Editing a minibinder against a putative pterin-4-alpha-carbinolamine dehydratase

A phenylalanine stands out from a helix of the target, a putative pterin-4-alpha-carbinolamine dehydratase. Hydrophobic side chains continue along that helix, and beside them runs a strand bearing acidic residues.

Target sequence: MATRLTDTEIQAQLSQFPEWSKVDNKIQRRFKFKNFIEAIDFVNKLVEPAEAADHHPDIEISYNKVTVNLTTHDAGGLTQKDFDLAGTFDQL

Starting binder, 71 residues: MSVLKKLIKAYKEQMEENGFTDDDDLTFTLYSKDGEWYATVKATSKSAKKKKMAKKLQKLFKKIRKKAAKQ

Folding the sequences together gives this model.
Amino acid sequence: MATRLTDTEIQAQLSQFPEWSKVDNKIQRRFKFKNFIEAIDFVNKLVEPAEAADHHPDIEISYNKVTVNLTTHDAGGLTQKDFDLAGTFDQL
Amino acid sequence: MSVLKKLIKAYKEQMEENGFTDDDDLTFTLYSKDGEWYATVKATSKSAKKKKMAKKLQKLFKKIRKKAAKQ
Repeated sequence: MATRLTDTEIQAQLSQFPEWSKVDNKIQRRFKFKNFIEAIDFVNKLVEPAEAADHHPDIEISYNKVTVNLTTHDAGGLTQKDFDLAGTFDQL
Repeated sequence: MSVLKKLIKAYKEQMEENGFTDDDDLTFTLYSKDGEWYATVKATSKSAKKKKMAKKLQKLFKKIRKKAAKQ
């Protein structure tokens, strides 16, 4: 079971992830693409890393925008798994 | 093909079939609950055609999950 990060640890991590914001007990990034097809292609690409990590984002698609939310439900907040996966998604 | 990819494919195909791929008044949401993937589509417009498609997608998502549960 992953360990819930403290607020200080969360802020230190967020300083290294400038595209991600803390919203309640989640981290969130909005990705913007050229068109609908490129947004769908991105969502398809994040499937394998999420399943490999056994850690699953909430994903919202509206036209060319993809919003990704990460949290660790079992910890009741954010863990290192959330930031590790955010780093993977930033490189897709 | 995984359940998640089947949900994404169903959404993509219906958006393309109906010509809605440039429209931002349809929102597709994917989330995981107890290790299983769920999907919803919501139309925020008053278009009857978009609302009908959203209802069709909800039925397709349910069918995809039901079939996966039998495997």

The binder's first helix lays Leu4, Lys5, Ile8, Tyr11, Lys12 and Met15 along the target helix, from Phe36 to Val47. A binder loop then passes target Ser62 and Tyr63, leading into a strand that pairs with target Ile59 and Ile61.

All structures here are predicted, and the effect of each change is inferred from the computed interface, not measured. Each variant is built on the best design so far, the reference, and compared with it. Edits always refer to the binder.

With Lys12Ala, Glu17Lys and Thr21Ser in place, the binder is predicted to underperform the starting design. Ala12 still meets target Ile40 and adds Phe36, while position 17 makes no lasting contact either way. In the binder loop, Ser21 loses the threonine's contact with target Phe36, and Asp24 trades its backbone hydrogen bond to target Ser62 for a salt bridge to Lys65. The loop shift may be the cost, but no edit is isolated.

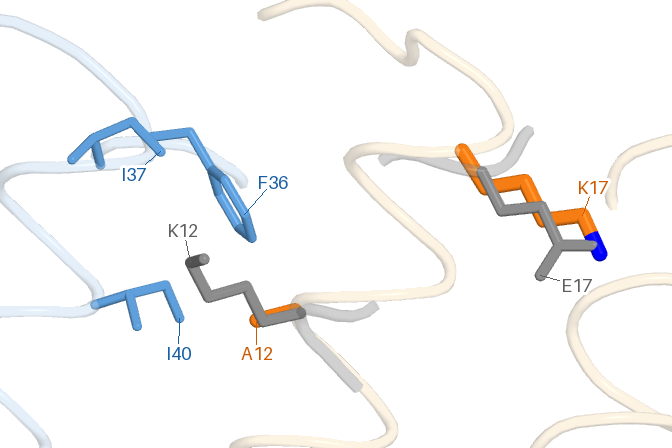
Lys12Ala and Glu17Lys, with old side chains in gray, new ones in orange, and target Phe36, Ile37 and Ile40 in blue. Dashes in these pictures mark polar contacts in a single prediction; only those that persist from model to model count as bonds in the text.

The modelled interface after Leu4Asp, Ile8Phe and Asp23Glu is much less stable. Binder Leu4 rested on target Val47; the aspartate gives that up and brings a negative charge near target Glu51, a likely repulsion. Phe8 keeps the isoleucine's partners and reaches target Ile61, but binder Tyr11 comes off target Ile40, perhaps through crowding. Glu23 settles against target Tyr63 without rescuing the variant.

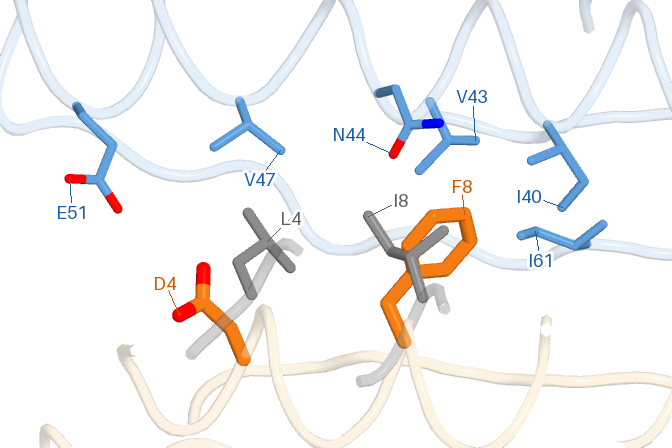
Ile8Phe and Leu4Asp with target Ile40, Val43, Asn44, Val47, Glu51 and Ile61.

With Asp22Asn and Asp24Pro, predicted binding holds steady. Asn22 lies more fully against target Tyr63, and Pro24 keeps the backbone hydrogen bond to target Ser62, which evidently needs no aspartate side chain. Neither edit is carried forward.

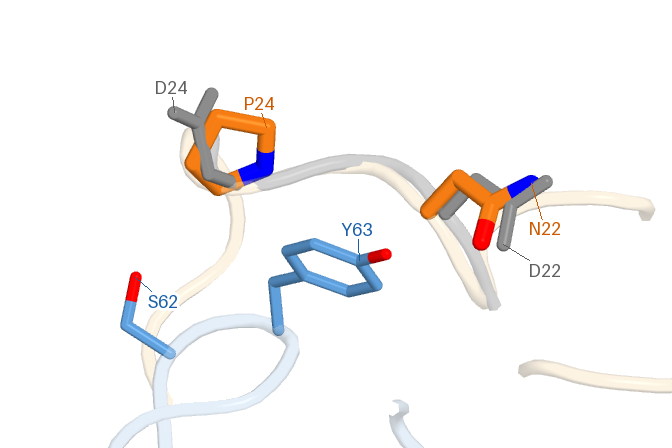
Asp24Pro and Asp22Asn with target Ser62 and Tyr63.

Carrying Ile8Gln and Asp24Arg, the binder is expected to fall far below the reference. Binder Ile8 sat among target Ile40, Val43 and Asn44; glutamine keeps Val43 and hydrogen-bonds to Asn44, but leaves Ile40. Arg24 leans on target Tyr63 instead of bonding to Ser62. Contacts with target Val47, Ile59 and Ile61 also loosen, suggesting that a polar group at position 8 unsettles the hydrophobic centre.

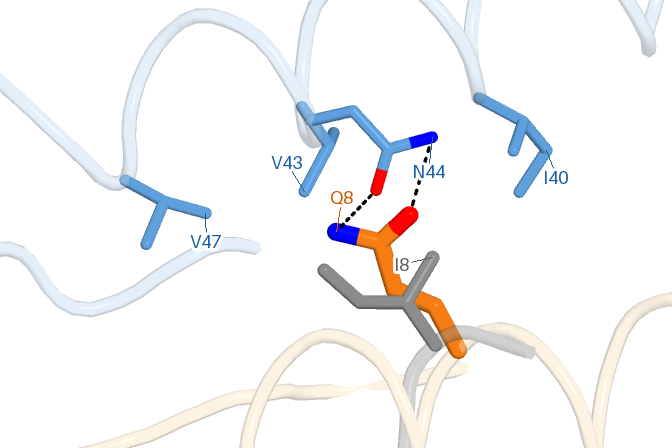
Ile8Gln with target Ile40, Val43, Asn44 and Val47.

After Tyr11Met, Asp22Met and Leu26Tyr, the interface is predicted to be less stable. The ring of binder Tyr11 spanned target Phe36, Ile40 and Ile61, whereas the narrower methionine reaches only Ile40. Positions 22 and 26 just graze the target before and after, so the missing ring is the likeliest cause.

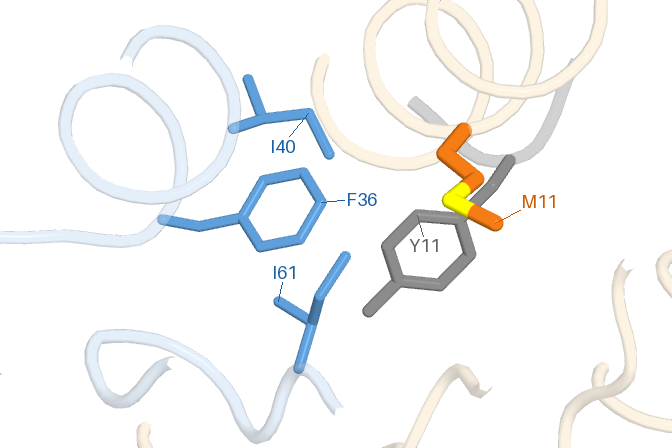
Tyr11Met with target Phe36, Ile40 and Ile61.

With Lys12Phe and Asp22Asn, computed binding is about unchanged. Phe12 extends the lysine's contact with target Ile40 to Phe36 and Ile37, and Asn22 again meets target Tyr63. Binder Ile8 slips off target Ile40, however, so the packing may be redistributed more than increased. The reference stays.

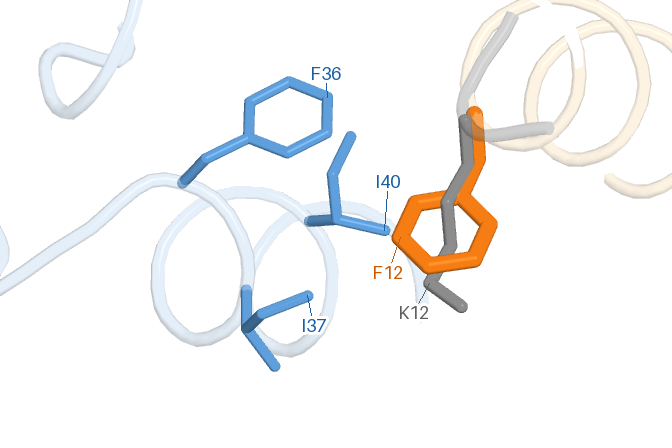
Lys12Phe with target Phe36, Ile37 and Ile40.

With Glu16Leu, Thr21Asp and Leu26Val in place, the binder matches the reference in the prediction. Leu16 covers target Phe36 and Ile37, where the glutamate only skimmed Ile37. Asp21 moves from target Phe36 to Tyr63, making a backbone hydrogen bond there, and Val26 remains peripheral. Binder Ile8 again loses target Ile40, so gains and losses may cancel. These edits are not kept.

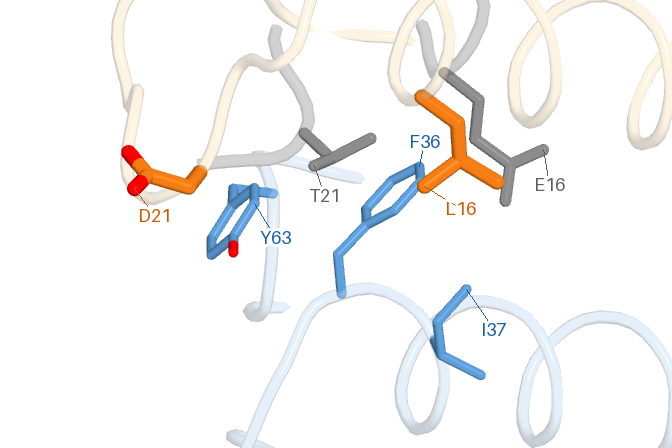
Thr21Asp and Glu16Leu with target Phe36, Ile37 and Tyr63.

The computed interface after Asp22Val, Tyr31His and Trp37His is less stable. His37 touches target His56 as the tryptophan did, His31 stays at the fringe of target Asp58, and Val22 rests on target Tyr63. The smaller rings may bury less surface, but the contacts offer no clear explanation.

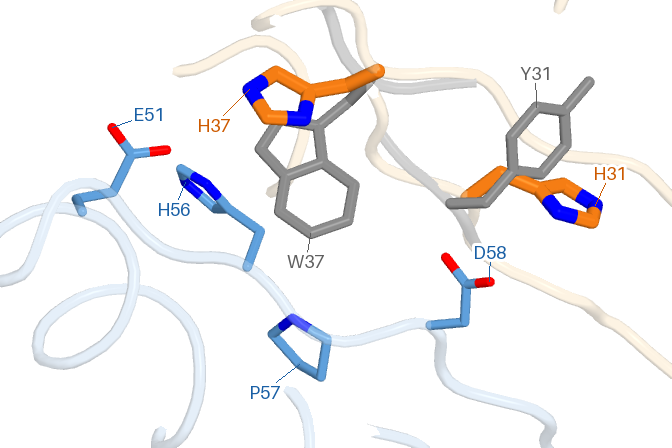
Trp37His and Tyr31His with target Glu51, His56, Pro57 and Asp58.

With Leu4Glu, Asp24Ala and Leu30Tyr, predicted binding weakens. Ala24 and Tyr30 preserve their backbone hydrogen bonds, and the tyrosine also reaches target Val43. Glu4 is long enough to keep contact with target Val47, but its carboxylate lies near target Glu51. Both acidic replacements at position 4 thus point to repulsion, although neither comes alone.

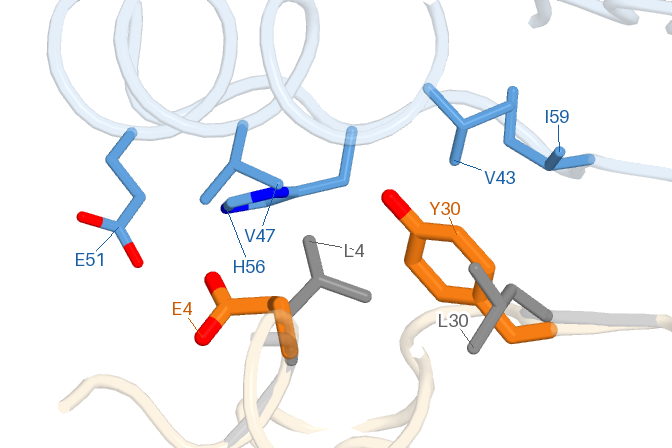
Leu30Tyr and Leu4Glu with target Val43, Val47, Glu51, His56 and Ile59.

Given Asp22Pro and Leu30Ile, the binder is predicted to trail the reference. Ile30 retains the leucine's backbone pairing and side-chain contact with target Ile59. Pro22 hardly engages the target, but around it binder Thr21 leaves target Phe36 and binder Asp24 loses its backbone bond to target Ser62. Either the rearranged loop or the different branching at position 30 could be responsible.

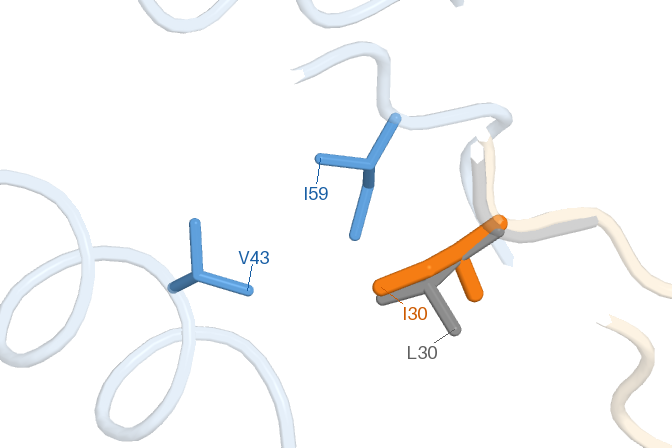
Leu30Ile with target Val43 and Ile59.

After Thr27Ile and Thr29Arg, the modelled interface is more stable. Binder Thr29 only brushed target Ile59 and Glu60, whereas arginine reaches target Asp58 and forms a salt bridge. Ile27 lies against target Glu60, as the threonine did, and its branched side chain suits a strand. Charge complementarity with the acidic target strand is the natural reading, though the edits share the credit. Both are carried forward in the new reference.

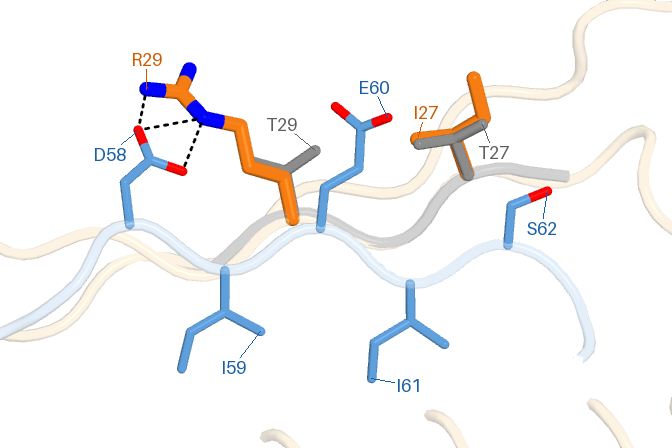
Thr27Ile and Thr29Arg with the target strand from Asp58 to Ser62.

With Lys12Glu, Asp22Glu and Phe28Tyr, binding is expected to weaken. Tyr28 pairs with target Ile61 as before, and Glu22 meets target Tyr63. Glu12 keeps target Ile40 but drops Phe36, which the lysine touches in this reference, and binder Thr21 also leaves that ring. Those losses, the added negative charge or a poorly accommodated hydroxyl at position 28 might each contribute.

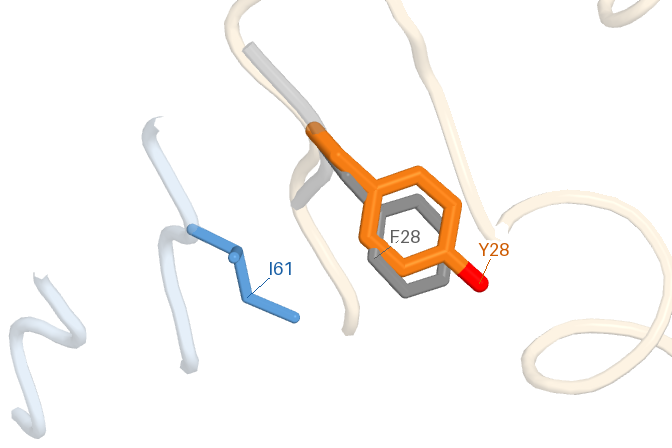
Phe28Tyr with target Ile61.

With Asp25Thr and Lys62Arg in place, the binder is computed to underperform the reference. Neither position has a persistent target contact before or after. Binder Thr21 shifts from target Phe36 to Tyr63, and binder Trp37 gains a hydrogen bond to target Glu51, but these indirect changes leave the result unexplained.

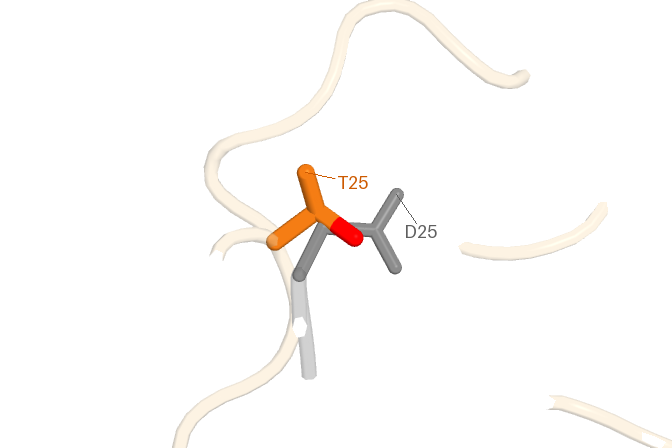
Asp25Thr, with no target residue close enough to be drawn.

The interface after Glu16Arg, Asp23Tyr and Arg29Lys is predicted to be far less stable. Lys29 lies along target Glu60, and the arginine's salt bridge to target Asp58 is gone. Arg16 finds no regular partner, and Tyr23 merely grazes target Tyr63. Since lysine keeps the charge, the reach and forked tip of arginine may be what matters at position 29, although the other edits could add to the drop.

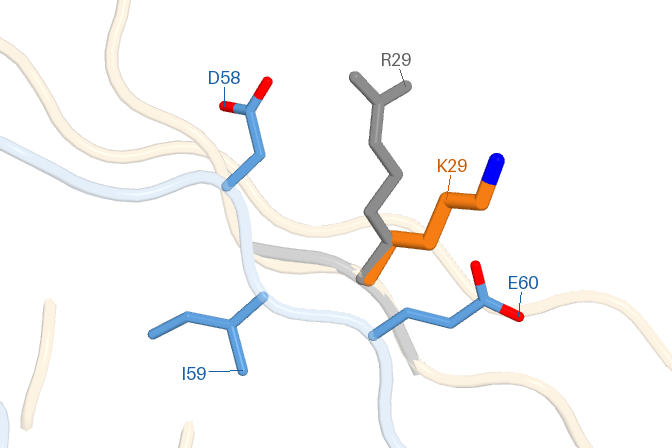
Arg29Lys with target Asp58, Ile59 and Glu60.

With Phe28Met and Lys42Arg, modelled binding weakens. Arg42 makes a new salt bridge from the binder's second strand to target Glu60, and Met28 maintains both backbone pairing and side-chain contact with target Ile61. A flexible methionine may fill that space less well than a flat ring, and binder Thr21 also loses target Phe36.

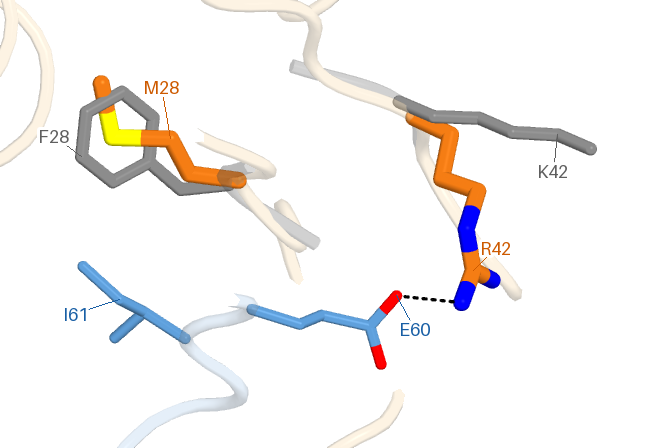
Phe28Met and Lys42Arg with target Glu60 and Ile61.

Carrying Leu4Ala, Glu16Ile and Phe20Val, the binder is predicted to outperform the reference. Ala4 still contacts target Val47 and brings no charge near Glu51. Ile16 only skims target Ile37, and position 20 remains without a settled contact. The gains appear elsewhere, as binder Asp22, Arg29 and Tyr31 close onto target Tyr63, Glu60 and Asp58, respectively. Smaller side chains may let the binder seat better, but the contributions cannot be separated. This variant becomes the reference.

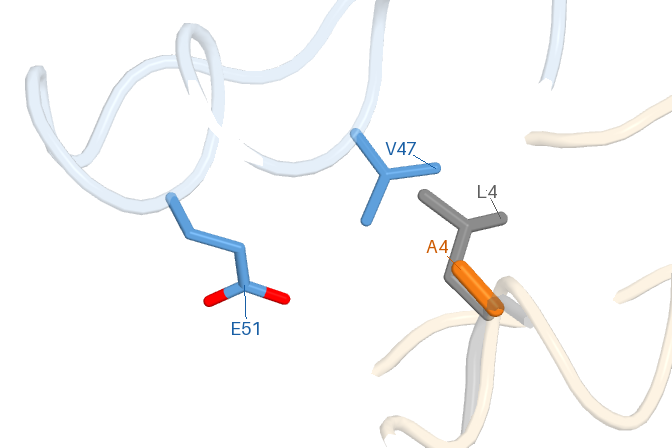
Leu4Ala with target Val47 and Glu51.

After Lys5Glu and Asp22Pro, the computed interface is about as stable as before. Binder Lys5 lay on target Val47 and formed a salt bridge with Glu48; glutamate gives up both and just brushes target Asn44. Pro22 stays on target Tyr63, while binder Val20 picks up target Phe36 and Tyr63. Either the bridge is worth little or the loop compensates. The edits are not retained.

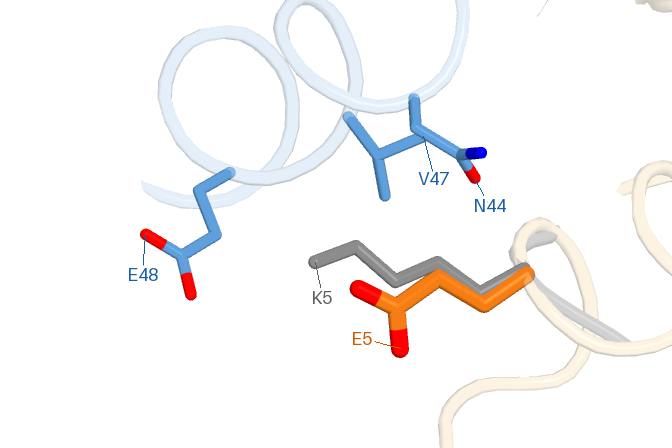
Lys5Glu with target Asn44, Val47 and Glu48.

With Lys12Ala, Asp25Thr and Lys42Arg, predicted binding holds level, and the reference stands. Ala12 keeps target Ile40, binder Ile16 moves onto target Phe36 and Ile37, Thr25 is marginal, and Arg42 again bridges to target Glu60. Each of these edits appeared earlier in a variant predicted to be weaker, so their companions or the background probably mattered there.

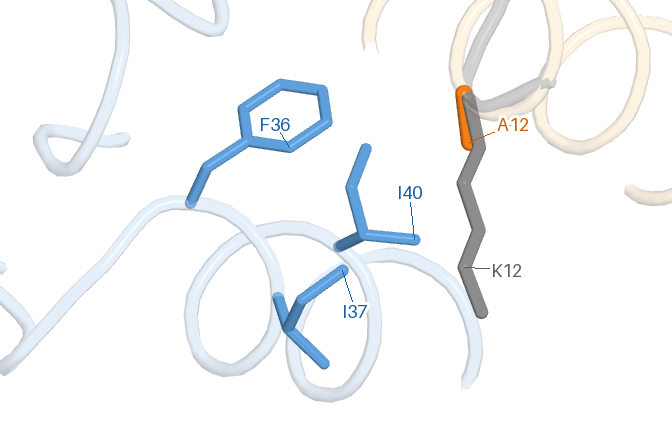
Lys12Ala with target Phe36, Ile37 and Ile40.

With Tyr11Arg and Arg29Lys in place, the binder is expected to fall short of the reference. Arg11 keeps target Phe36 but loses Ile40. Lys29 forms a salt bridge with target Glu60 instead of Asp58, and binder Tyr31 also leaves that aspartate. Both changes echo earlier losses at these positions, and either could account for this one.

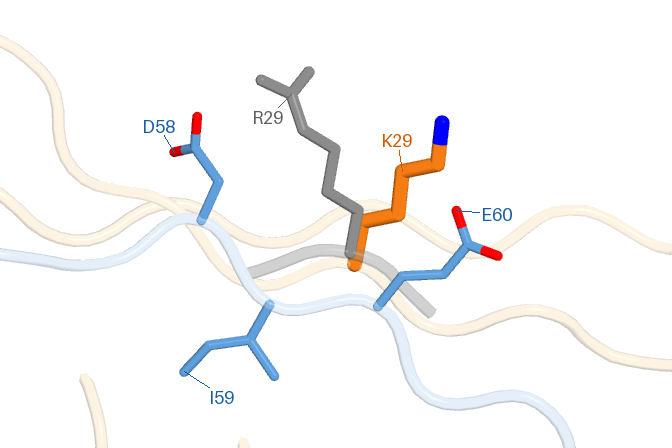
Arg29Lys with target Asp58, Ile59 and Glu60.

The best design overall combines Leu4Ala, Glu16Ile, Phe20Val, Thr27Ile and Thr29Arg. It is predicted to be far better than the start, and its interface is modelled with confidence.

Final sequence: MSVAKKLIKAYKEQMIENGVTDDDDLIFRLYSKDGEWYATVKATSKSAKKKKMAKKLQKLFKKIRKKAAKQ

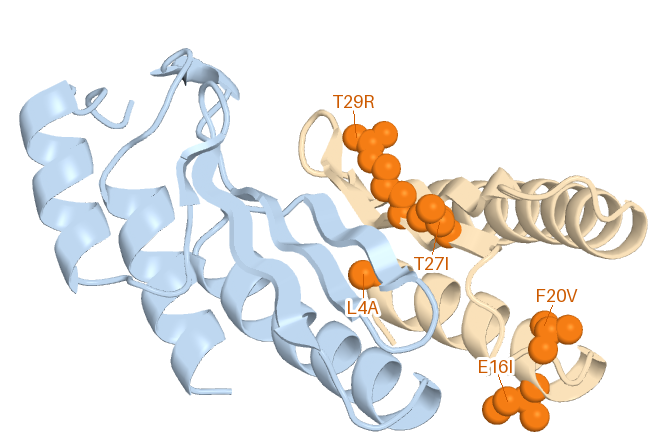
The final complex, with the target in pale blue, the binder in pale orange and the side chains that differ from the start as orange spheres.

Against the target helix, the predictions favor a hydrophobic binder face: isoleucine at position 8 for target Ile40, Val43 and Asn44, and tyrosine at 11 across target Phe36 and Ile40, with the unedited binder Met15 alongside. A small neutral residue suits position 4. Binder positions 5 and 12 and parts of the loop appear more tolerant, and extra contact with target Tyr63 brings no reliable gain.

Along the target strand, they favor backbone pairing from binder Phe28 and Leu30 to target Ile61 and Ile59, with isoleucine at 27 against target Glu60 and arginine at 29 reaching target Asp58. Binder Tyr31 and Trp37 cover the end near target Asp58 and His56. Because the edits came in groups, the cautions are inferences, but the predictions favor avoiding an acid at position 4 near target Glu51, a polar or bulkier residue at 8, loss of the ring at 11, replacements at 28 or 30, smaller rings at 31 and 37, and lysine in place of arginine at 29.